# Mutating a minibinder against integration host factor subunit beta

The starting design is a 68-residue minibinder whose two helices and connecting loop lie against integration host factor subunit beta from a Lentisphaerota bacterium. All structures and binding effects here are computed predictions, not experimental observations.

Target sequence: MVRPKKTSRPGRRPRAAHATMTRRELAQKIHERLGRLYTANEMLECVQAMIDCMAETMLEGRHIEFRDFGVFEVVERKARLGRNPRKPDELFPIPARRIIKFKIARKLMDQLSPK

Starting binder: SEEELQLALRFFDGALEWMVEEARRRGPKGPFGRLFRDPNDPDSPEPSPERIEAFRAAMRALIEALFS

Co-folded model of the target and the binder:
């Protein structure tokens, strides 16, 4: 018999008596300790604005560089003719399109590489 | 894990630097312009270092708590 979880729906945390702090509670605690220069809502709005601005920038065709992490590049792939391996005598058009390519920074790549 | 934490912190440092550059480049009325400027001087030509550092410290503490 499957019992429903005591946990609430997405966006609410289970009520733990002694162990777990929600993300919202943690943000409030940090805000209280760091003064009142930024509210929790201002921090959330900044994250949302970052996501929106990244999308807008890439739609404009501009690169986004996060220093020491990587670069998001907008690259246009030219139209070309392709060949299906299952139908090698047939060529078919592959249309031009824009893609987003991520180029990892050297520092991050070095950290990920085997020792 | 520690590896995930360091990756998240590196991502955040790069993202924040980019956000500050955009706030400076696009001016007080662009993206992040008012967020990193003093509400009492919202049209300042430069983002406020104090507000940037407060945001950095708060977000780094949050990231460390989430991945500890």
């Amino acid at each position: 018999m499957v019992r429903p979880k005591k946990t609430s729906r997405p966006g609410r945390r289970p009520r733990a008596a002694h162990a777990t702090m929600t993300r919202r509670e943690l943000a409030q605690k940090i805000h209280e300790r760091l003064g009142r220069l930024y509210t929790a809502n201002e921090m959330l709005e900044c994250v949302q604005a970052m996501i929106d601005c990244m999308a807008e920038t890439m739609l404009e065709g501009r690169h986004i560089e996060f220093r020491d992490f990587g670069v998001f590049e907008v690259v246009e792939r030219k139209a070309r003719l392709g060949r299906n391996p299952r139908k090698p005598d047939e060529l078919f058009p592959i249309p031009a399109r824009r893609i987003i390519k991520f180029k990892i920074a050297r520092k991050l790549m070095d950290q990920l590489s085997p020792k | 894990s520690e590896e995930e934490l360091q990756l998240a912190l590196r991502f955040f440092d790069g993202a924040l630097e980019w956000m500050v550059e955009e706030a400076r480049r696009r001016g007080p009325k662009g993206p992040f312009g008012r967020l990193f400027r003093d509400p009492n001087d919202p049209d300042s030509p430069e983002p406020s270092p104090e507000r940037i550092e407060a945001f950095r410290a708060a977000m780094r503490a949050l990231i460390e708590a989430l991945f500890s």

On the binder's first helix, F11 rests against target F66 and F69, while W18 meets target C53, M54, I64 and F66. Binder E17 and E22 form salt bridges with target R67 and R62, respectively. In the loop, binder F32 covers target A49, M50 and C53. The second helix sets F55 against target Y38, M43 and C46.

Each candidate is made from, and compared with, the parent: the best design so far.

## Candidate 1: R51→Q

With R51→Q in the binder's second helix, predicted binding is stronger. Arginine lies against target Y38 and hydrogen-bonds to the backbone of target L37. Glutamine gives up these contacts but keeps a backbone hydrogen bond to target Y38 and adds a side-chain bond to it. The shorter amide may be better placed to pair with this tyrosine. This candidate becomes the parent.

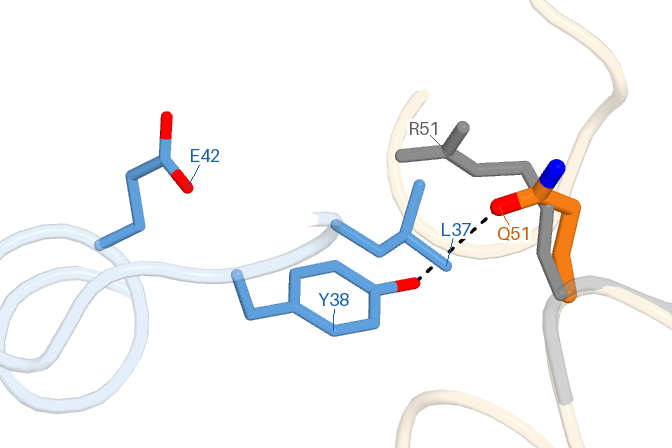
R51→Q beside target L37, Y38 and E42, with the old side chain gray, the new one orange and target residues blue. Throughout, dashed lines are the polar contacts of just the one model drawn; the text counts only contacts that most of the models share.

## Candidate 2: E21→R and L35→I

Pairing E21→R in the first helix with L35→I in the loop is predicted to improve binding. Binder E21 has no lasting target contact, whereas arginine grazes target E65. Isoleucine preserves leucine's packing against target Y38 and C46 and its backbone hydrogen bond to the tyrosine. A positive charge near target E65 may help, but neither mutation is tested alone. Both are carried forward.

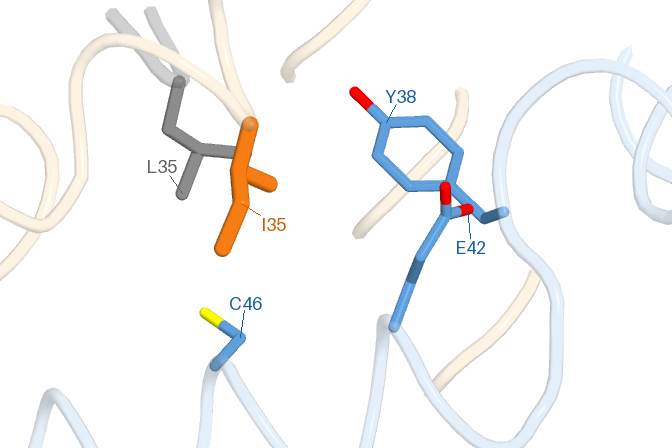
L35→I beside target Y38, E42 and C46.

## Candidate 3: W18→I

W18→I in the first helix makes predicted binding much weaker. The parent's tryptophan spans target M50, C53, M54, I64 and F66, and the variant cannot be placed reliably on the target. Isoleucine is also hydrophobic, but probably too small to cover this broad patch.

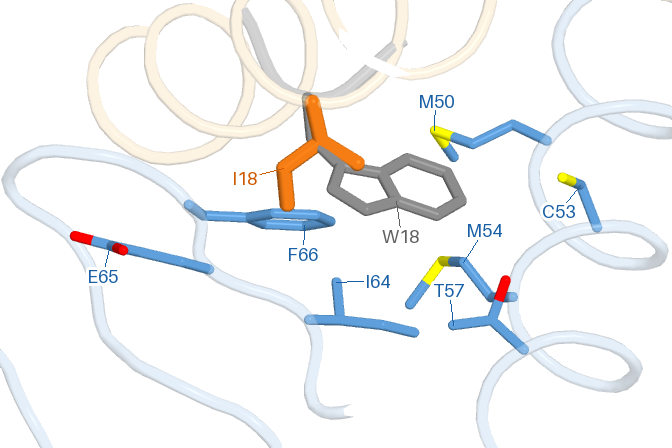
W18→I, overlaid on the parent's pose, among target M50, C53, M54, I64 and F66.

## Candidate 4: F11→R, W18→R and Q51→A

Together, F11→R, W18→R and Q51→A are predicted to impair binding severely. No dependable bound arrangement emerges. The arginines replace first-helix rings that both contact target F66, while alanine removes a side chain that only brushes target L37 and Y38 in this parent. Burying charge in a nonpolar patch is a likely cost, although the three effects cannot be separated.

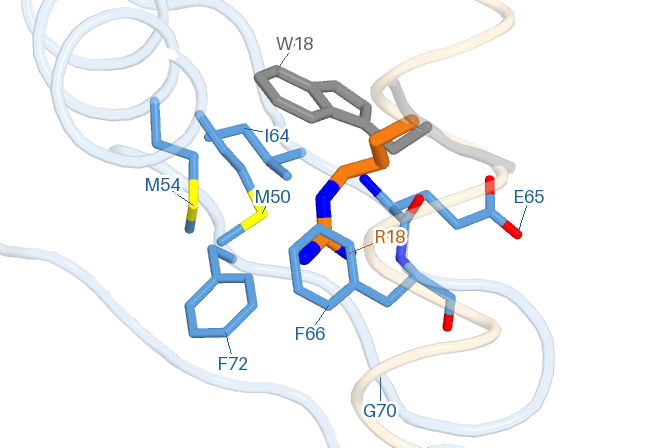
W18→R, overlaid on the parent's pose, near target M50, M54, I64 and F66.

## Candidate 5: N40→D and A54→Q

Predicted binding is weaker with N40→D in the loop and A54→Q in the second helix. Binder position 40 makes no sustained target contact either way. At binder position 54, faint contacts with target I30 and Y38 become faint contacts with target L37 and Y38. Elsewhere, binder R26 gains a hydrogen bond to target T57, but binder W18 and F32 lose target M50, and the latter also loses target C53. This thinner packing may explain the decline.

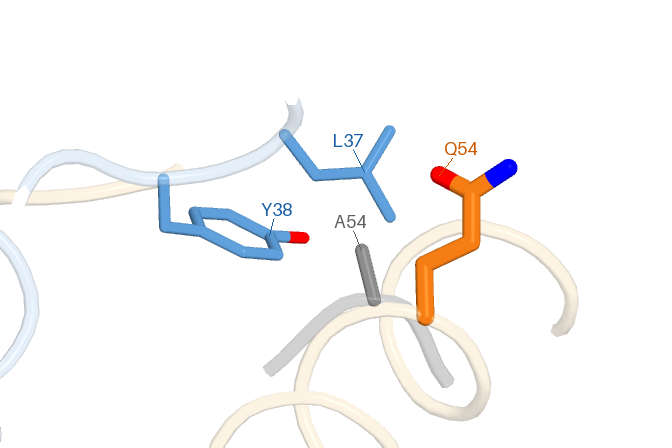
A54→Q near target L37 and Y38, with the parent overlaid on the new pose.

## Candidate 6: F55→Q

The second-helix mutation F55→Q is predicted to impair binding. Phenylalanine nestles against target Y38, M43 and C46, whereas glutamine offers only a hydrogen bond to the tyrosine. Binder W18 also loses target M50, while binder L62 gains target L26. The polar bond apparently cannot repay the loss of the ring's packing.

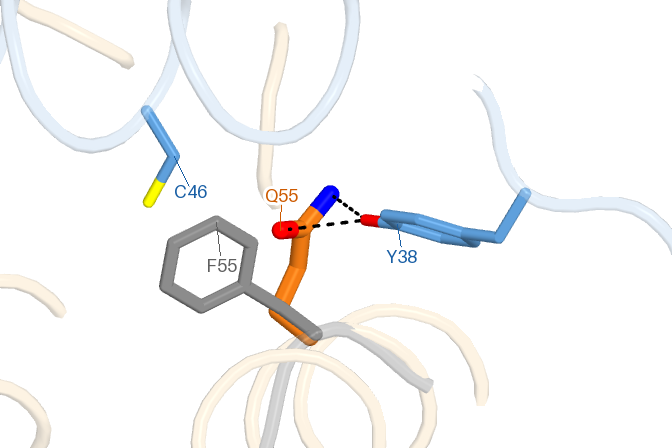
F55→Q beside target Y38 and C46, with the parent overlaid on the new pose.

## Candidate 7: E17→R and R25→Q

With E17→R and R25→Q in the first helix, predicted binding is weaker. Binder position 17 still touches target R67, but its salt bridge becomes a meeting of positive charges. Glutamine at binder position 25 removes a similar encounter with target R62 and finds no new partner. Any relief there seems to be outweighed by the charge reversal.

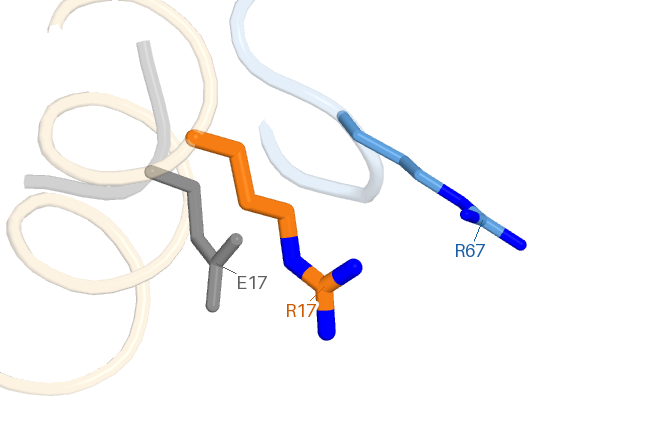
E17→R beside target R67.

## Candidate 8: W18→Y, R25→M and E53→K

The combination of W18→Y, R25→M and E53→K is predicted to impair binding. Tyrosine keeps most of tryptophan's packing and hydrogen-bonds to target T57 and the backbone of target C53 and M54. It no longer packs against target C53, which binder E22 now touches. Methionine replaces like-charge proximity to target R62 with packing, and binder position 53 stays out of contact. These contacts do not clearly explain the loss, though the smaller, more polar ring may suit the patch less well.

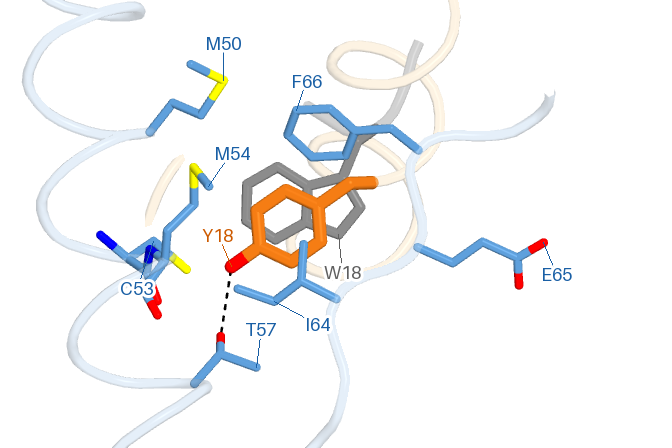
W18→Y among target M50, C53, M54, T57, I64 and F66.

## Candidate 9: E22→P

Predicted binding is far weaker after E22→P. The glutamate forms a salt bridge with target R62, and the proline variant has no trustworthy placement. Proline lacks both the charge and the backbone amide hydrogen that helices rely on, so it may also distort the binder's first helix.

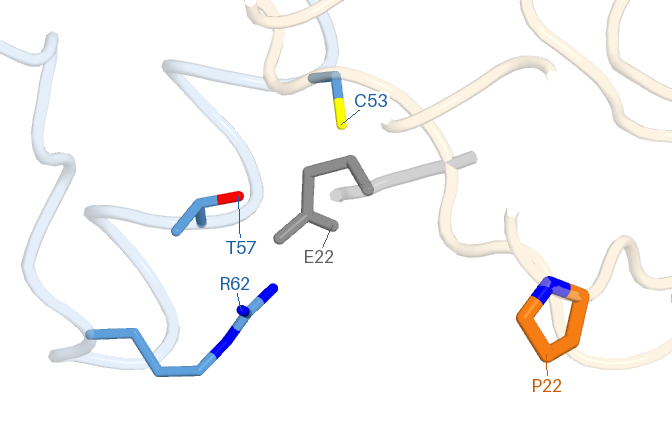
E22→P, overlaid on the parent's pose, near target C53, T57 and R62.

## Candidate 10: G14→E, W18→I and F36→M

Introducing G14→E, W18→I and F36→M is predicted to impair binding greatly. The complex becomes too uncertain to interpret. In the parent, binder G14 skims target E65, F66 and R67, where glutamate might be crowded, and loop residue F36 of the binder has no steady partner. W18→I causes a large loss alone, so this result says little about its companions.

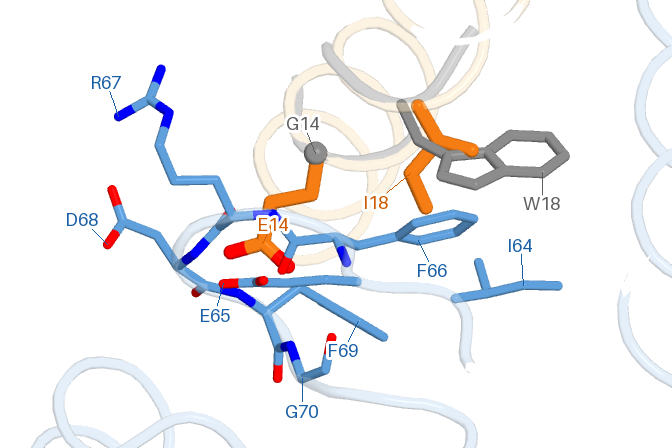
W18→I and G14→E, overlaid on the parent's pose, along target I64 through G70.

## Candidate 11: F32→L

F32→L in the loop leaves predicted binding weaker. Leucine retains target A49 and C53 but does not reach target M50. Binder W18 loses that methionine too, and binder L62 loses target M43, although binder R26 gains a hydrogen bond to target T57. The larger ring may help seat the surrounding hydrophobic cluster.

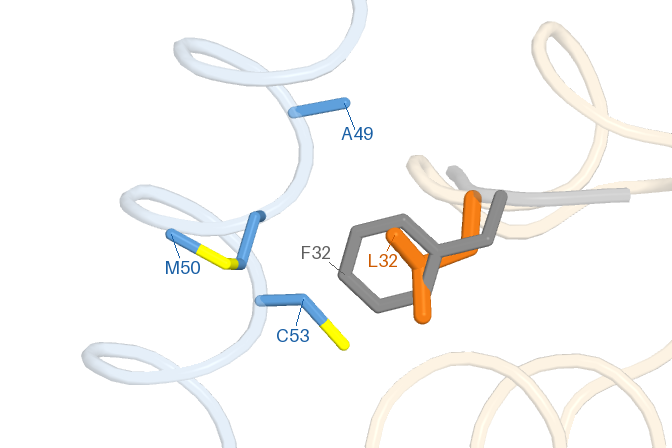
F32→L beside target A49, M50 and C53, with the parent overlaid on the new pose.

## Candidate 12: F11→Y and P31→Y

With F11→Y and P31→Y, predicted binding is much weaker. No reliable pose is found. Binder F11 sits against target F66 and F69, where an added hydroxyl could be hard to bury. Binder P31 has no persistent target contact in the parent but may shape the loop. Either mutation, or both, could be responsible.

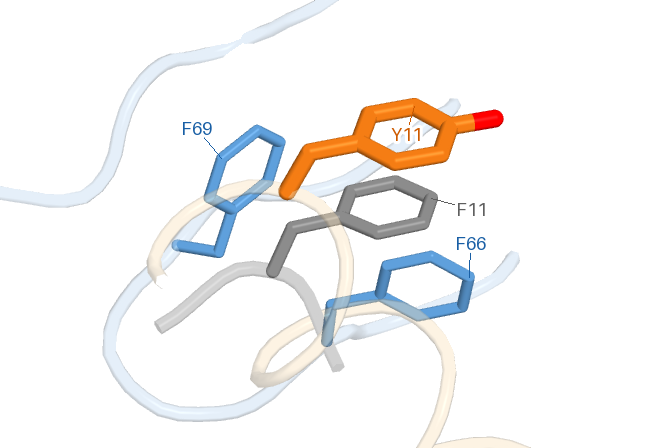
F11→Y, overlaid on the parent's pose, beside target F66 and F69.

## Candidate 13: R10→A, D38→P and A54→Q

Together, R10→A, D38→P and A54→Q are predicted to improve binding. In the first helix, alanine gives up arginine's packing and its hydrogen bonds to target Q111 and the target D68 backbone, keeping only light contact with target F69 and L108. The proline has no steady target contact but might stiffen the loop. Glutamine trades faint contacts with target I30 and Y38 for packing against target G35 and a hydrogen bond to the target R36 backbone.

A54→Q also appears in candidate 5, with different contacts and the opposite outcome, so it cannot take sole credit. All three mutations enter the new parent.

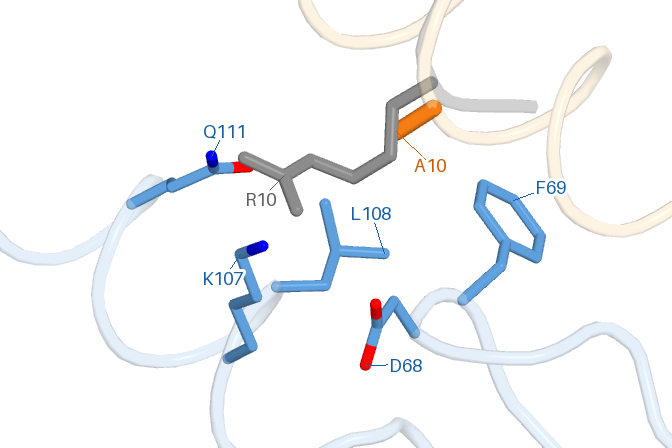
R10→A near target D68, F69, K107, L108 and Q111.

## Candidate 14: D41→E and E53→F

Predicted binding is essentially unchanged by D41→E in the loop and E53→F in the second helix. Neither position engages the target before or after, which fits a neutral result. Elsewhere, binder M19 gains target C46 while binder L62 loses target M43. The parent is retained.

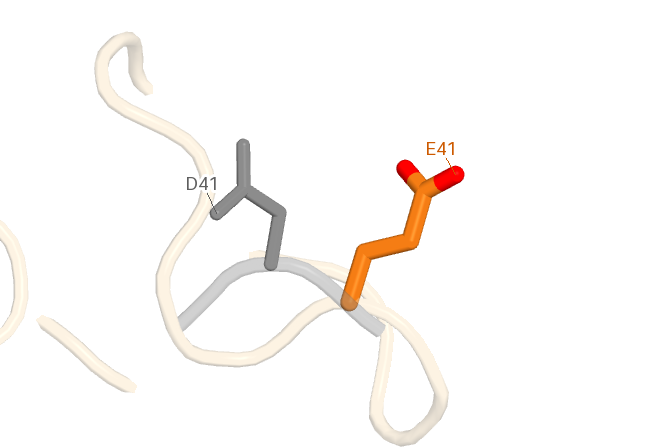
D41→E, with no target residue near enough to be drawn.

## Candidate 15: R21→Y and R37→L

R21→Y in the first helix and R37→L in the loop are predicted to impair binding sharply. Binder R21 hydrogen-bonds to the target E65 backbone and binder R37 grazes target R36, but neither replacement holds a contact. Binder P39 also leaves target R36, and binder Q51 loses its side-chain bond to target Y38. Loosening separate parts of the interface at once may account for the large effect.

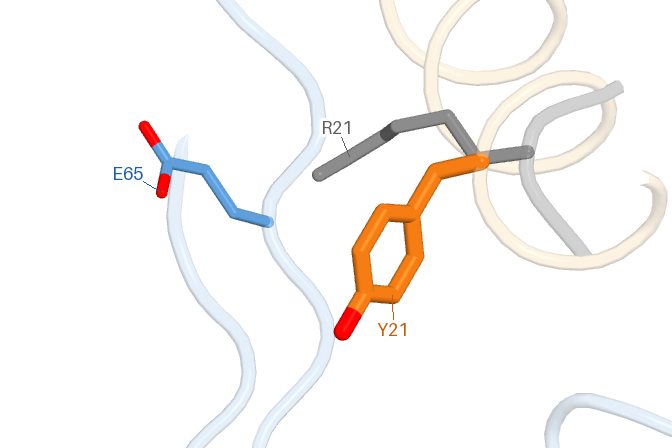
R21→Y near target E65.

## Candidate 16: P39→K

The loop mutation P39→K makes predicted binding weaker. Proline rests against target R36, whereas lysine forms a salt bridge with target E42. Binder I35 and Q54 also gain packing against target E42 and L37, respectively. The added contacts do not explain the decline, and proline's fit or rigidity may simply be worth more.

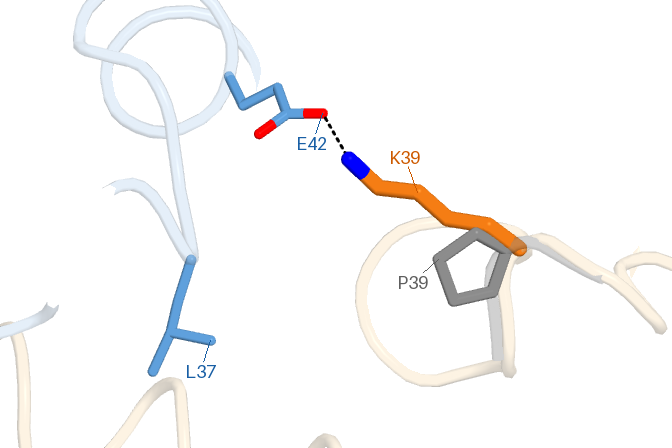
P39→K near target L37 and E42, with the parent overlaid on the new pose.

## Candidate 17: R34→F and Q51→L

With R34→F in the loop and Q51→L in the second helix, predicted binding is far weaker. Phenylalanine exchanges a glancing contact with target R36 for packing against target E42, E45 and C46. Leucine loses glutamine's hydrogen bonds to target Y38 and its packing against target R36. The binder shifts, gaining contacts with target L34, L37 and F69, while its P39, F55 and L62 lose target R36, C46 and M43, respectively. The missing polar anchor is a plausible cause, but the new ring could also drive the shift.

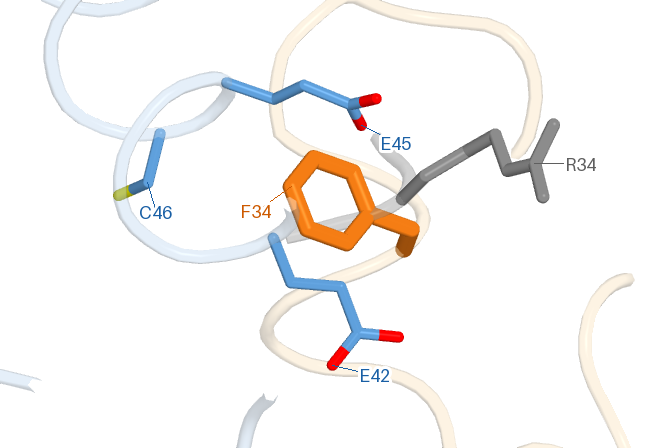
R34→F beside target E42, E45 and C46.

## The final design

Candidate 13 is the best overall, carrying R10→A, E21→R, L35→I, D38→P, R51→Q and A54→Q. Its predicted binding is much stronger than the starting design's, and its interface is modelled with confidence.

Final binder: SEEELQLALAFFDGALEWMVREARRRGPKGPFGRIFRPPNDPDSPEPSPEQIEQFRAAMRALIEALFS

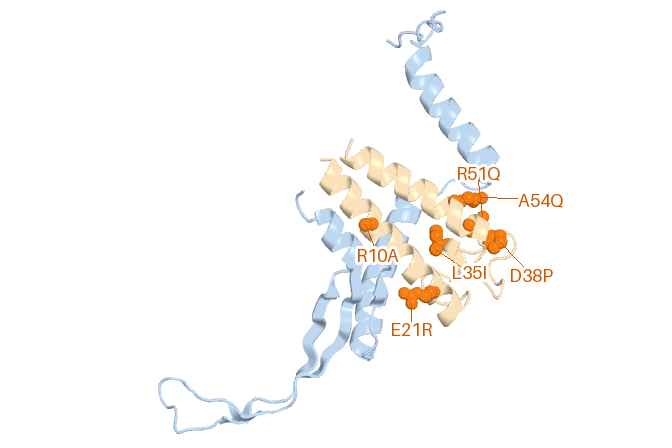
The final complex, with the target pale blue, the binder pale orange and side chains that differ from the start as orange spheres.

## What this target wants from a binder

The predictions favor an aromatic core. Tryptophan at binder position 18 covers target M50, C53, M54, I64 and F66, and every candidate replacing it fares worse. Phenylalanine is preferred over leucine at binder position 32, against target M50 and C53, and over glutamine at position 55, against target Y38, M43 and C46. Binder F11 completes this surface against target F66 and F69, although it is only mutated in combinations.

Around the core, they favor well-placed polar groups: binder Q51 bonding to target Y38, and an acidic binder E22 facing target R62. Binder R21 and Q54 reach the target backbone at E65 and R36, though each arrives alongside other mutations. Proline is preferred over lysine at binder loop position 39.

The predictions argue against shrinking the core rings or making them polar, and against proline at binder position 22. Combined mutations also suggest avoiding a positive charge opposite target R67 and the loss of hydrogen bonding at binder positions 21 and 51.